The starting design is a 63-residue minibinder that rests its second and third helices against a DUF6968 domain-containing protein from Leptospira.

Target sequence: MKSKYKLGTVIAQREIRIQFGKKKYEITIKIGKPILHPEPDLDWYCPFQILGIATEHVSSKIFISIGFDSVNAIHQALVLAGIFLSSYLRKKHPELKRLNPKDFDLPQAMTLKRIRLEEFLRKFRKKHFTVEWKSSSSNSESWI

Starting binder: MEELMKYRNGAEQAAVRLFLRNIDAFFSALLADASEESRAELQDVFADSQETFKQQVEELIAQ

On binder helix 2, Ile23, Phe26 and Leu30 cover a hydrophobic patch that includes target Phe63, Leu80 and Phe84. Helix 3 makes polar contacts with target Ser87, Arg90 and Lys92, then reaches the target loop around Met110. Every structure here is modeled, and every verdict on binding is computed rather than measured.

## Mutant 1

What happens to binding when the binder carries Ala15Asn, Ile23Val and Leu42Trp?

Binding probably deteriorates sharply. Originally, Ile23 sits against target Leu80, while Ala15 and Leu42 only graze the target. The mutant cannot be placed reliably, so contacts cannot explain the result. The starting design remains the current lead.

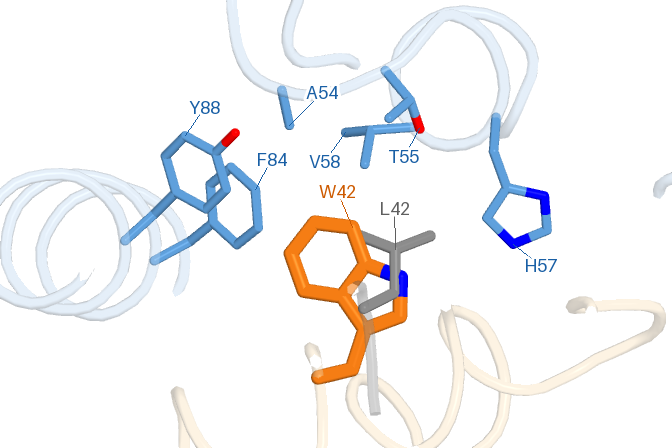
Leu42Trp is shown near target His57, Phe84 and Tyr88, with the old side chain gray, the new one orange and target residues blue. These views use one predicted model apiece and draw its polar contacts as dashes; some don't hold up in repeat predictions, and the text doesn't count them.

## Mutant 2

Does Leu60Phe make this a better binder?

Yes, it is predicted to. Near the end of helix 3, leucine touches target Met110 and Leu112, and phenylalanine adds target Thr111. The broader ring plausibly covers this loop more fully. This mutant becomes the current lead.

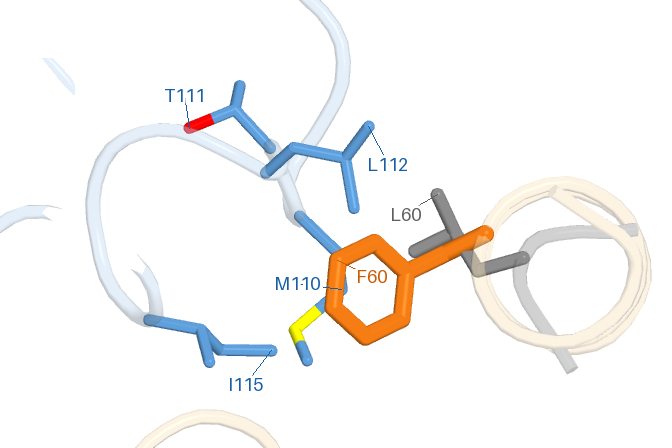
Leu60Phe is shown with target Met110, Thr111 and Leu112.

## Mutant 3

Is the Leu30Gln variant worse at binding than the current lead?

Yes, it is predicted to be far worse. Leu30, on helix 2, nestles against target Val58, Phe63 and Phe84. Glutamine keeps only Phe63 of these, meets target Lys61 and loses a backbone hydrogen bond to target His57 as the binder shifts. A polar amide probably suits this oily patch poorly.

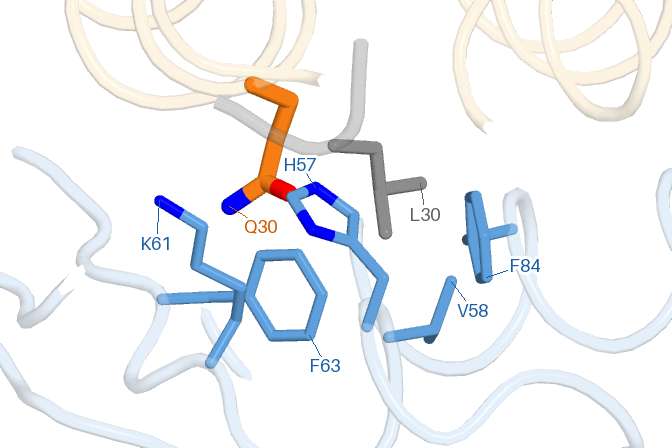
Leu30Gln is shown with target Val58, Lys61, Phe63 and Phe84.

## Mutant 4

How does binding respond to Ala15Glu?

It probably stays level. On helix 2, alanine touches target Met110 and Arg114, whereas glutamate retains only Met110. The added charge forms no salt bridge and seems to offer little, so the edit is not kept.

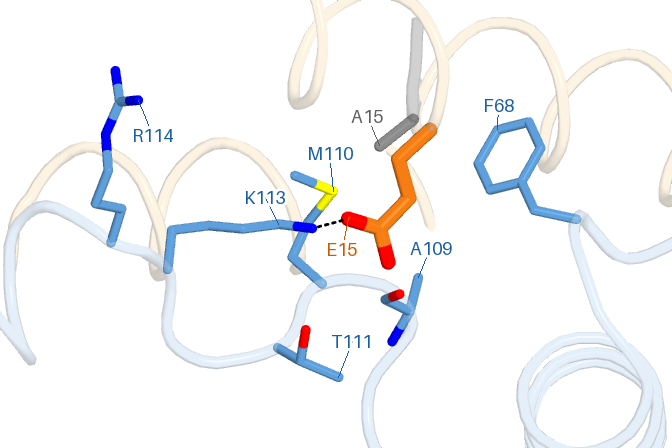
Ala15Glu is shown with target Phe68, Met110 and Arg114.

## Mutant 5

Does Glu12Phe improve the binder?

No, predicted binding is worse. Glu12, early in helix 2, only brushes target Met110 and Ile115, while phenylalanine settles against both. However, binder Leu18 loses target Phe68 and binder Phe26 loses target Ile50, which may outweigh the gain.

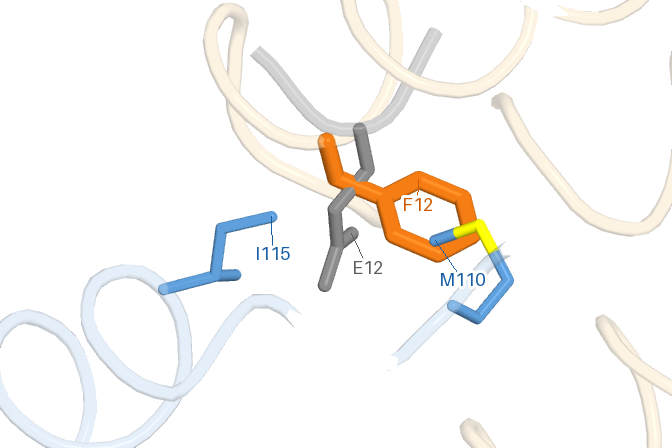
Glu12Phe is shown with target Met110 and Ile115.

## Mutant 6

Is the variant with Glu12Ile, Ala15Ser and Leu18Lys worse than the current lead?

Yes, weaker binding is expected. Along helix 2, Ile12 reaches target Glu119 and Arg122, and Ser15 trades target Met110 and Arg114 for a backbone hydrogen bond to target Gln76. Lys18 gains a salt bridge to target Asp43 but gives up leucine's contact with Gln76. Lost nonpolar packing may be responsible, though no single edit can be blamed.

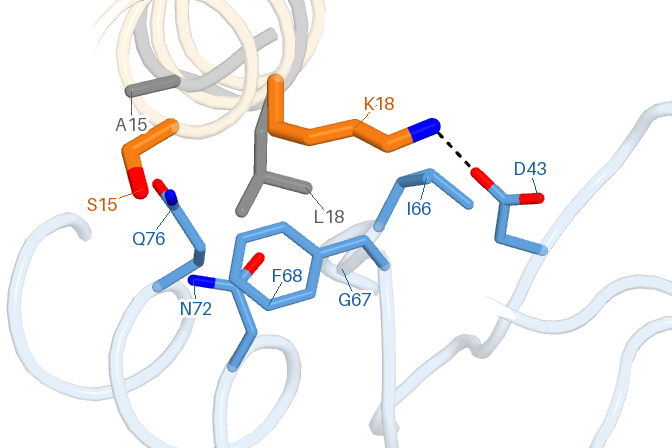
Leu18Lys and Ala15Ser are shown near target Asp43, Phe68 and Gln76, with the old binder overlaid on the new pose.

## Mutant 7

What happens to binding with Asp44Phe?

It probably deteriorates. On helix 3, aspartate hardly reaches target Lys91, while phenylalanine lies against it. Elsewhere, binder Val16 loses target Met110. Removing a negative charge beside a positive stretch of the target may cost more than the ring returns.

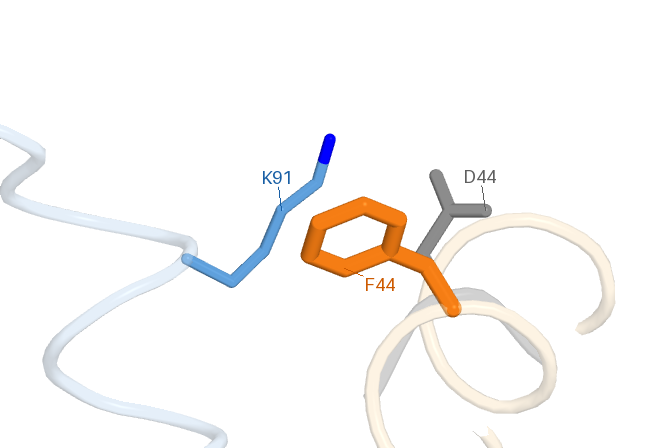
Asp44Phe is shown with target Lys91.

## Mutant 8

Do Leu18Phe, Ala34Gln and Asp48Pro make a better binder?

No, a far worse one is predicted. The binder shifts, Phe18 exchanges target Gln76 for target Asp43 and Gly67, and loop residue Gln34 stays peripheral. Pro48 loses aspartate's hydrogen bond to target Ser87 and salt bridge to target Arg90. Proline may also distort helix 3, but its effect is not isolated.

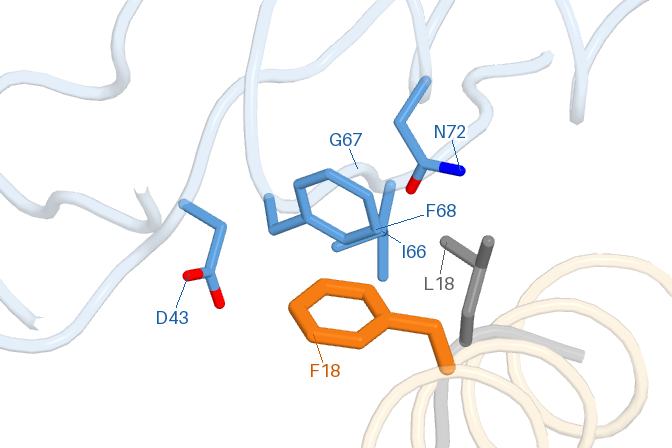
Leu18Phe is shown near target Asp43, Ile66 and Phe68, with the old binder overlaid on the new pose.

## Mutant 9

Does the Asn9Tyr variant bind less well than the current lead?

Yes, according to the prediction. Neither side chain at this loop position holds a lasting contact with the target. The binder moves and its Leu18 loses target Phe68 and Gln76, but the contacts do not reveal why.

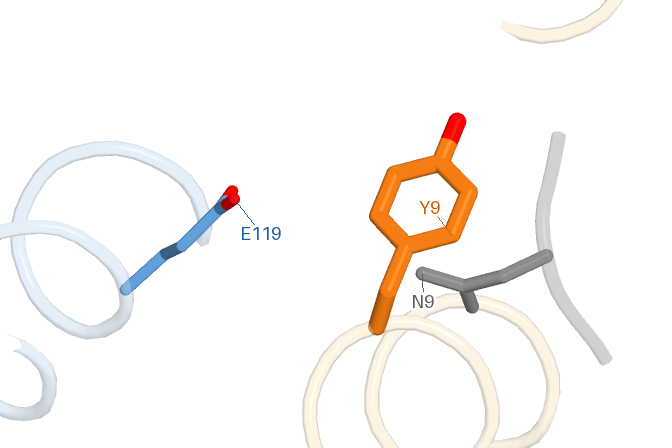
Asn9Tyr is shown with target Glu119, the old binder overlaid on the new pose.

## Mutant 10

What does Ile23Val do to binding?

Binding probably deteriorates sharply. Isoleucine on helix 2 presses against target Leu80, which valine, one carbon smaller, scarcely reaches. Binder Asp33 also loses its salt bridge to target Lys61. A close fit seems essential here, and this edit alone could account for mutant 1.

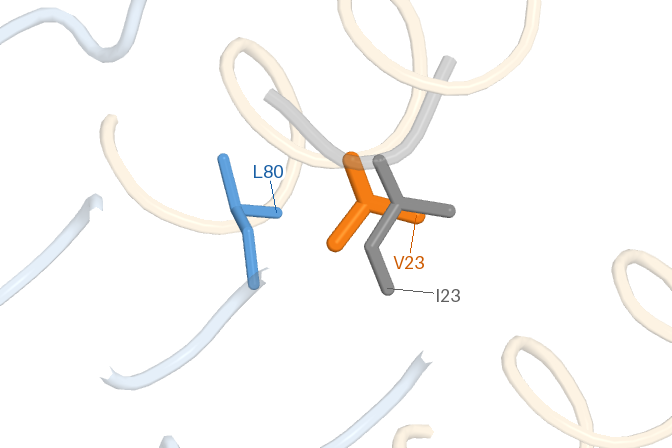
Ile23Val is shown with target Leu80.

## Mutant 11

Do Phe27Lys, Ala34Gly and Ser49Phe improve the binder?

No, modeled binding is worse. Lys27 on helix 2 loses phenylalanine's contact with target Phe84, while Gly34 remains marginal. On helix 3, Phe49 gains target Leu80, Ile83 and Phe84 but lacks serine's side-chain hydrogen bond to target Ser87. The binder shifts, perhaps from crowding, though the edits cannot be separated.

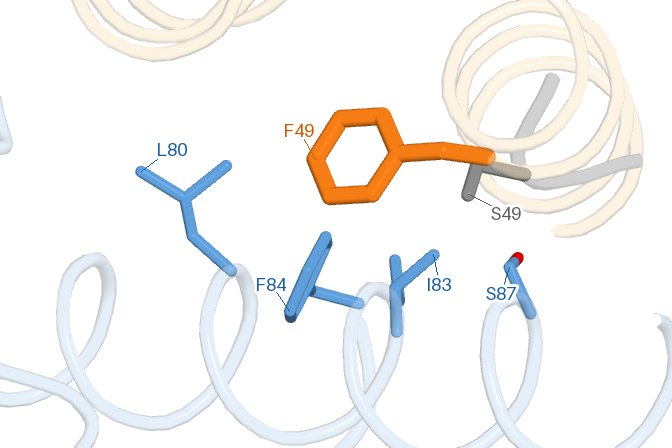
Ser49Phe is shown with target Leu80, Ile83, Phe84 and Ser87.

## Mutant 12

Is the Val16Ala variant worse than the current lead?

Yes, it is expected to bind less well. Valine on helix 2 leans on target Met110, which alanine only skims. The binder repositions and its Phe27 loses target Phe84, suggesting that valine helps seat the helix.

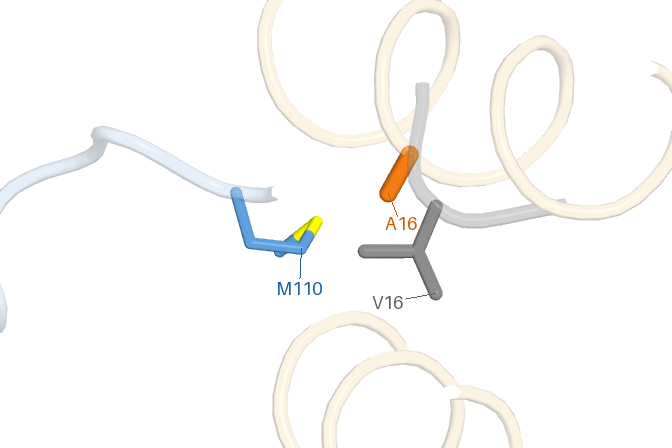
Val16Ala is shown with target Met110.

## Mutant 13

What happens to binding when the binder carries Glu41Phe?

Binding probably improves. Glutamate on helix 3 forms a salt bridge with target Lys92, whereas phenylalanine lies against target Tyr88, Lys91 and Lys92. Packing against an aromatic ring and the lysines' hydrocarbon stems may be worth more than the charge pair. This mutant, which retains Phe60, becomes the current lead.

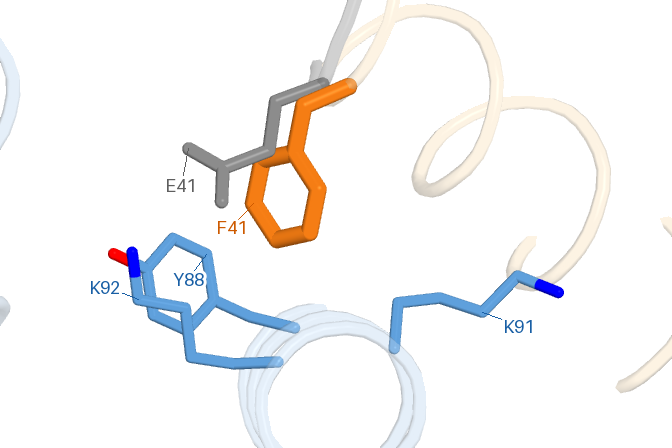
Glu41Phe is shown with target Tyr88, Lys91 and Lys92.

## Mutant 14

Do Phe41Asp, Leu42Val and Asp44His make a better binder?

No, a worse one is predicted. On helix 3, Asp41 forms a salt bridge with target Lys91 but loses target Tyr88 and Lys92. Position 42 still lacks a stable contact, and position 44 still touches Lys91. Losing the ring is a plausible cause, though it is not tested alone here.

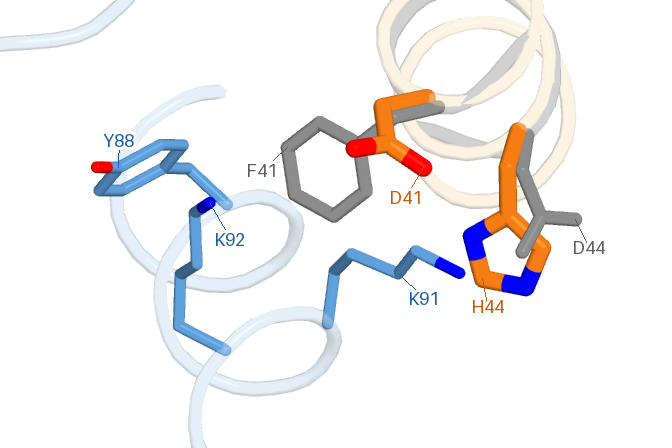
Phe41Asp and Asp44His are shown with target Tyr88, Lys91 and Lys92.

## Mutant 15

Is the Leu42Trp variant worse at binding than the current lead?

No, it is predicted to be about equivalent. Leucine has no stable target contact, while tryptophan reaches from helix 3 to target Thr55, His57, Val58, Phe84 and Tyr88. The contacts do not explain why this brings no clear gain. The current lead is unchanged.

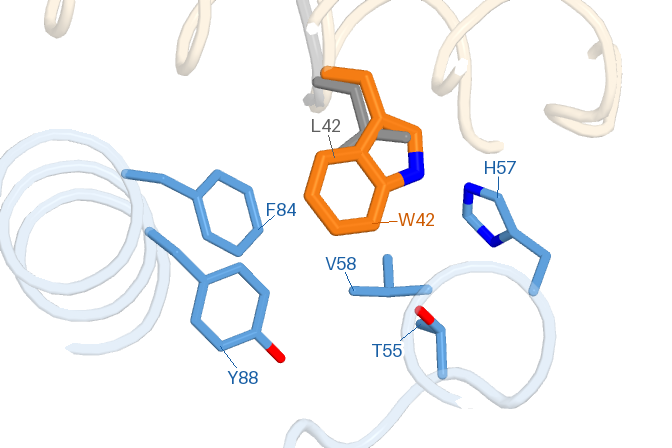
Leu42Trp is shown with target Thr55, His57, Val58, Phe84 and Tyr88.

## Mutant 16

How does binding respond to Arg8Leu, Phe19Val and Leu42Trp together?

It probably improves, and all three edits are kept. Loop position 8 has no lasting target contact before or after. On helix 2, Val19 retains target Ala109 but loses target Gln76 and Val79, while Trp42 makes the same contacts as in mutant 15. Since tryptophan alone is about neutral, the gain presumably involves another edit or the combination.

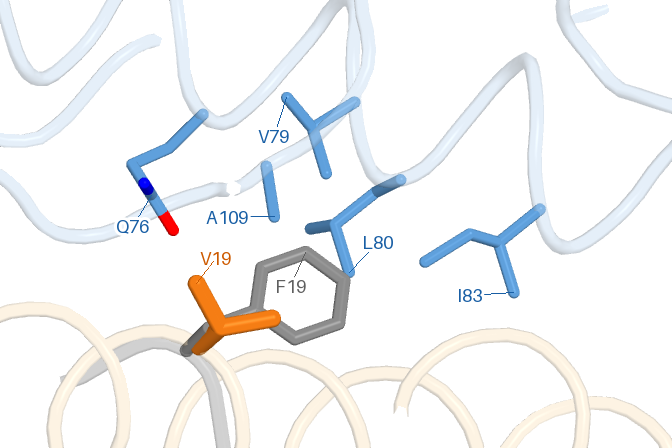
Phe19Val is shown with target Gln76, Val79 and Ala109.

## What the predictions favor

Mutant 16 is the best design overall, with far better predicted binding than the start. It carries Arg8Leu, Phe19Val, Glu41Phe, Leu42Trp and Leu60Phe, and its interface is modeled with confidence.

Final binder: MEELMKYLNGAEQAAVRLVLRNIDAFFSALLADASEESRAFWQDVFADSQETFKQQVEEFIAQ

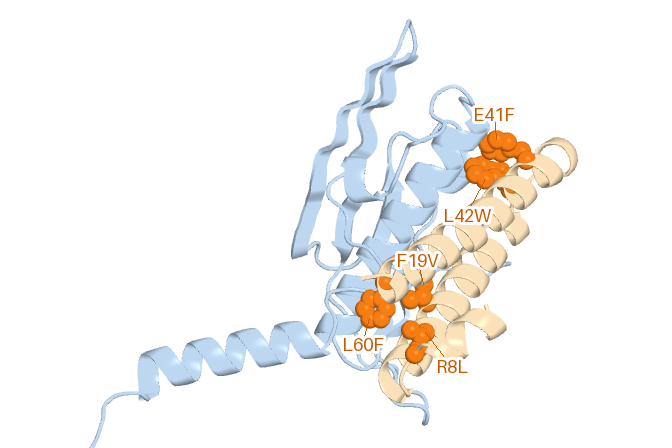
The final complex is shown with the target pale blue, the binder pale orange and the side chains that differ from the start as orange spheres.

The predictions favor a hydrophobic face on binder helix 2, with valine at 16, isoleucine at 23 and leucine at 30, alongside Phe26 and Phe27 against target Phe84. On helix 3, they favor phenylalanine at 41, beside target Tyr88, and at 60, on the target's Met110 loop. Position 42 tolerates tryptophan. Binder Asn22, Asp48 and Ser49 supply hydrogen bonds, although none is tested alone.

The predictions argue against shrinking binder positions 16 or 23, making 30 polar, placing aromatic rings at 9, 12 or 44 and, less certainly, putting proline in helix 3.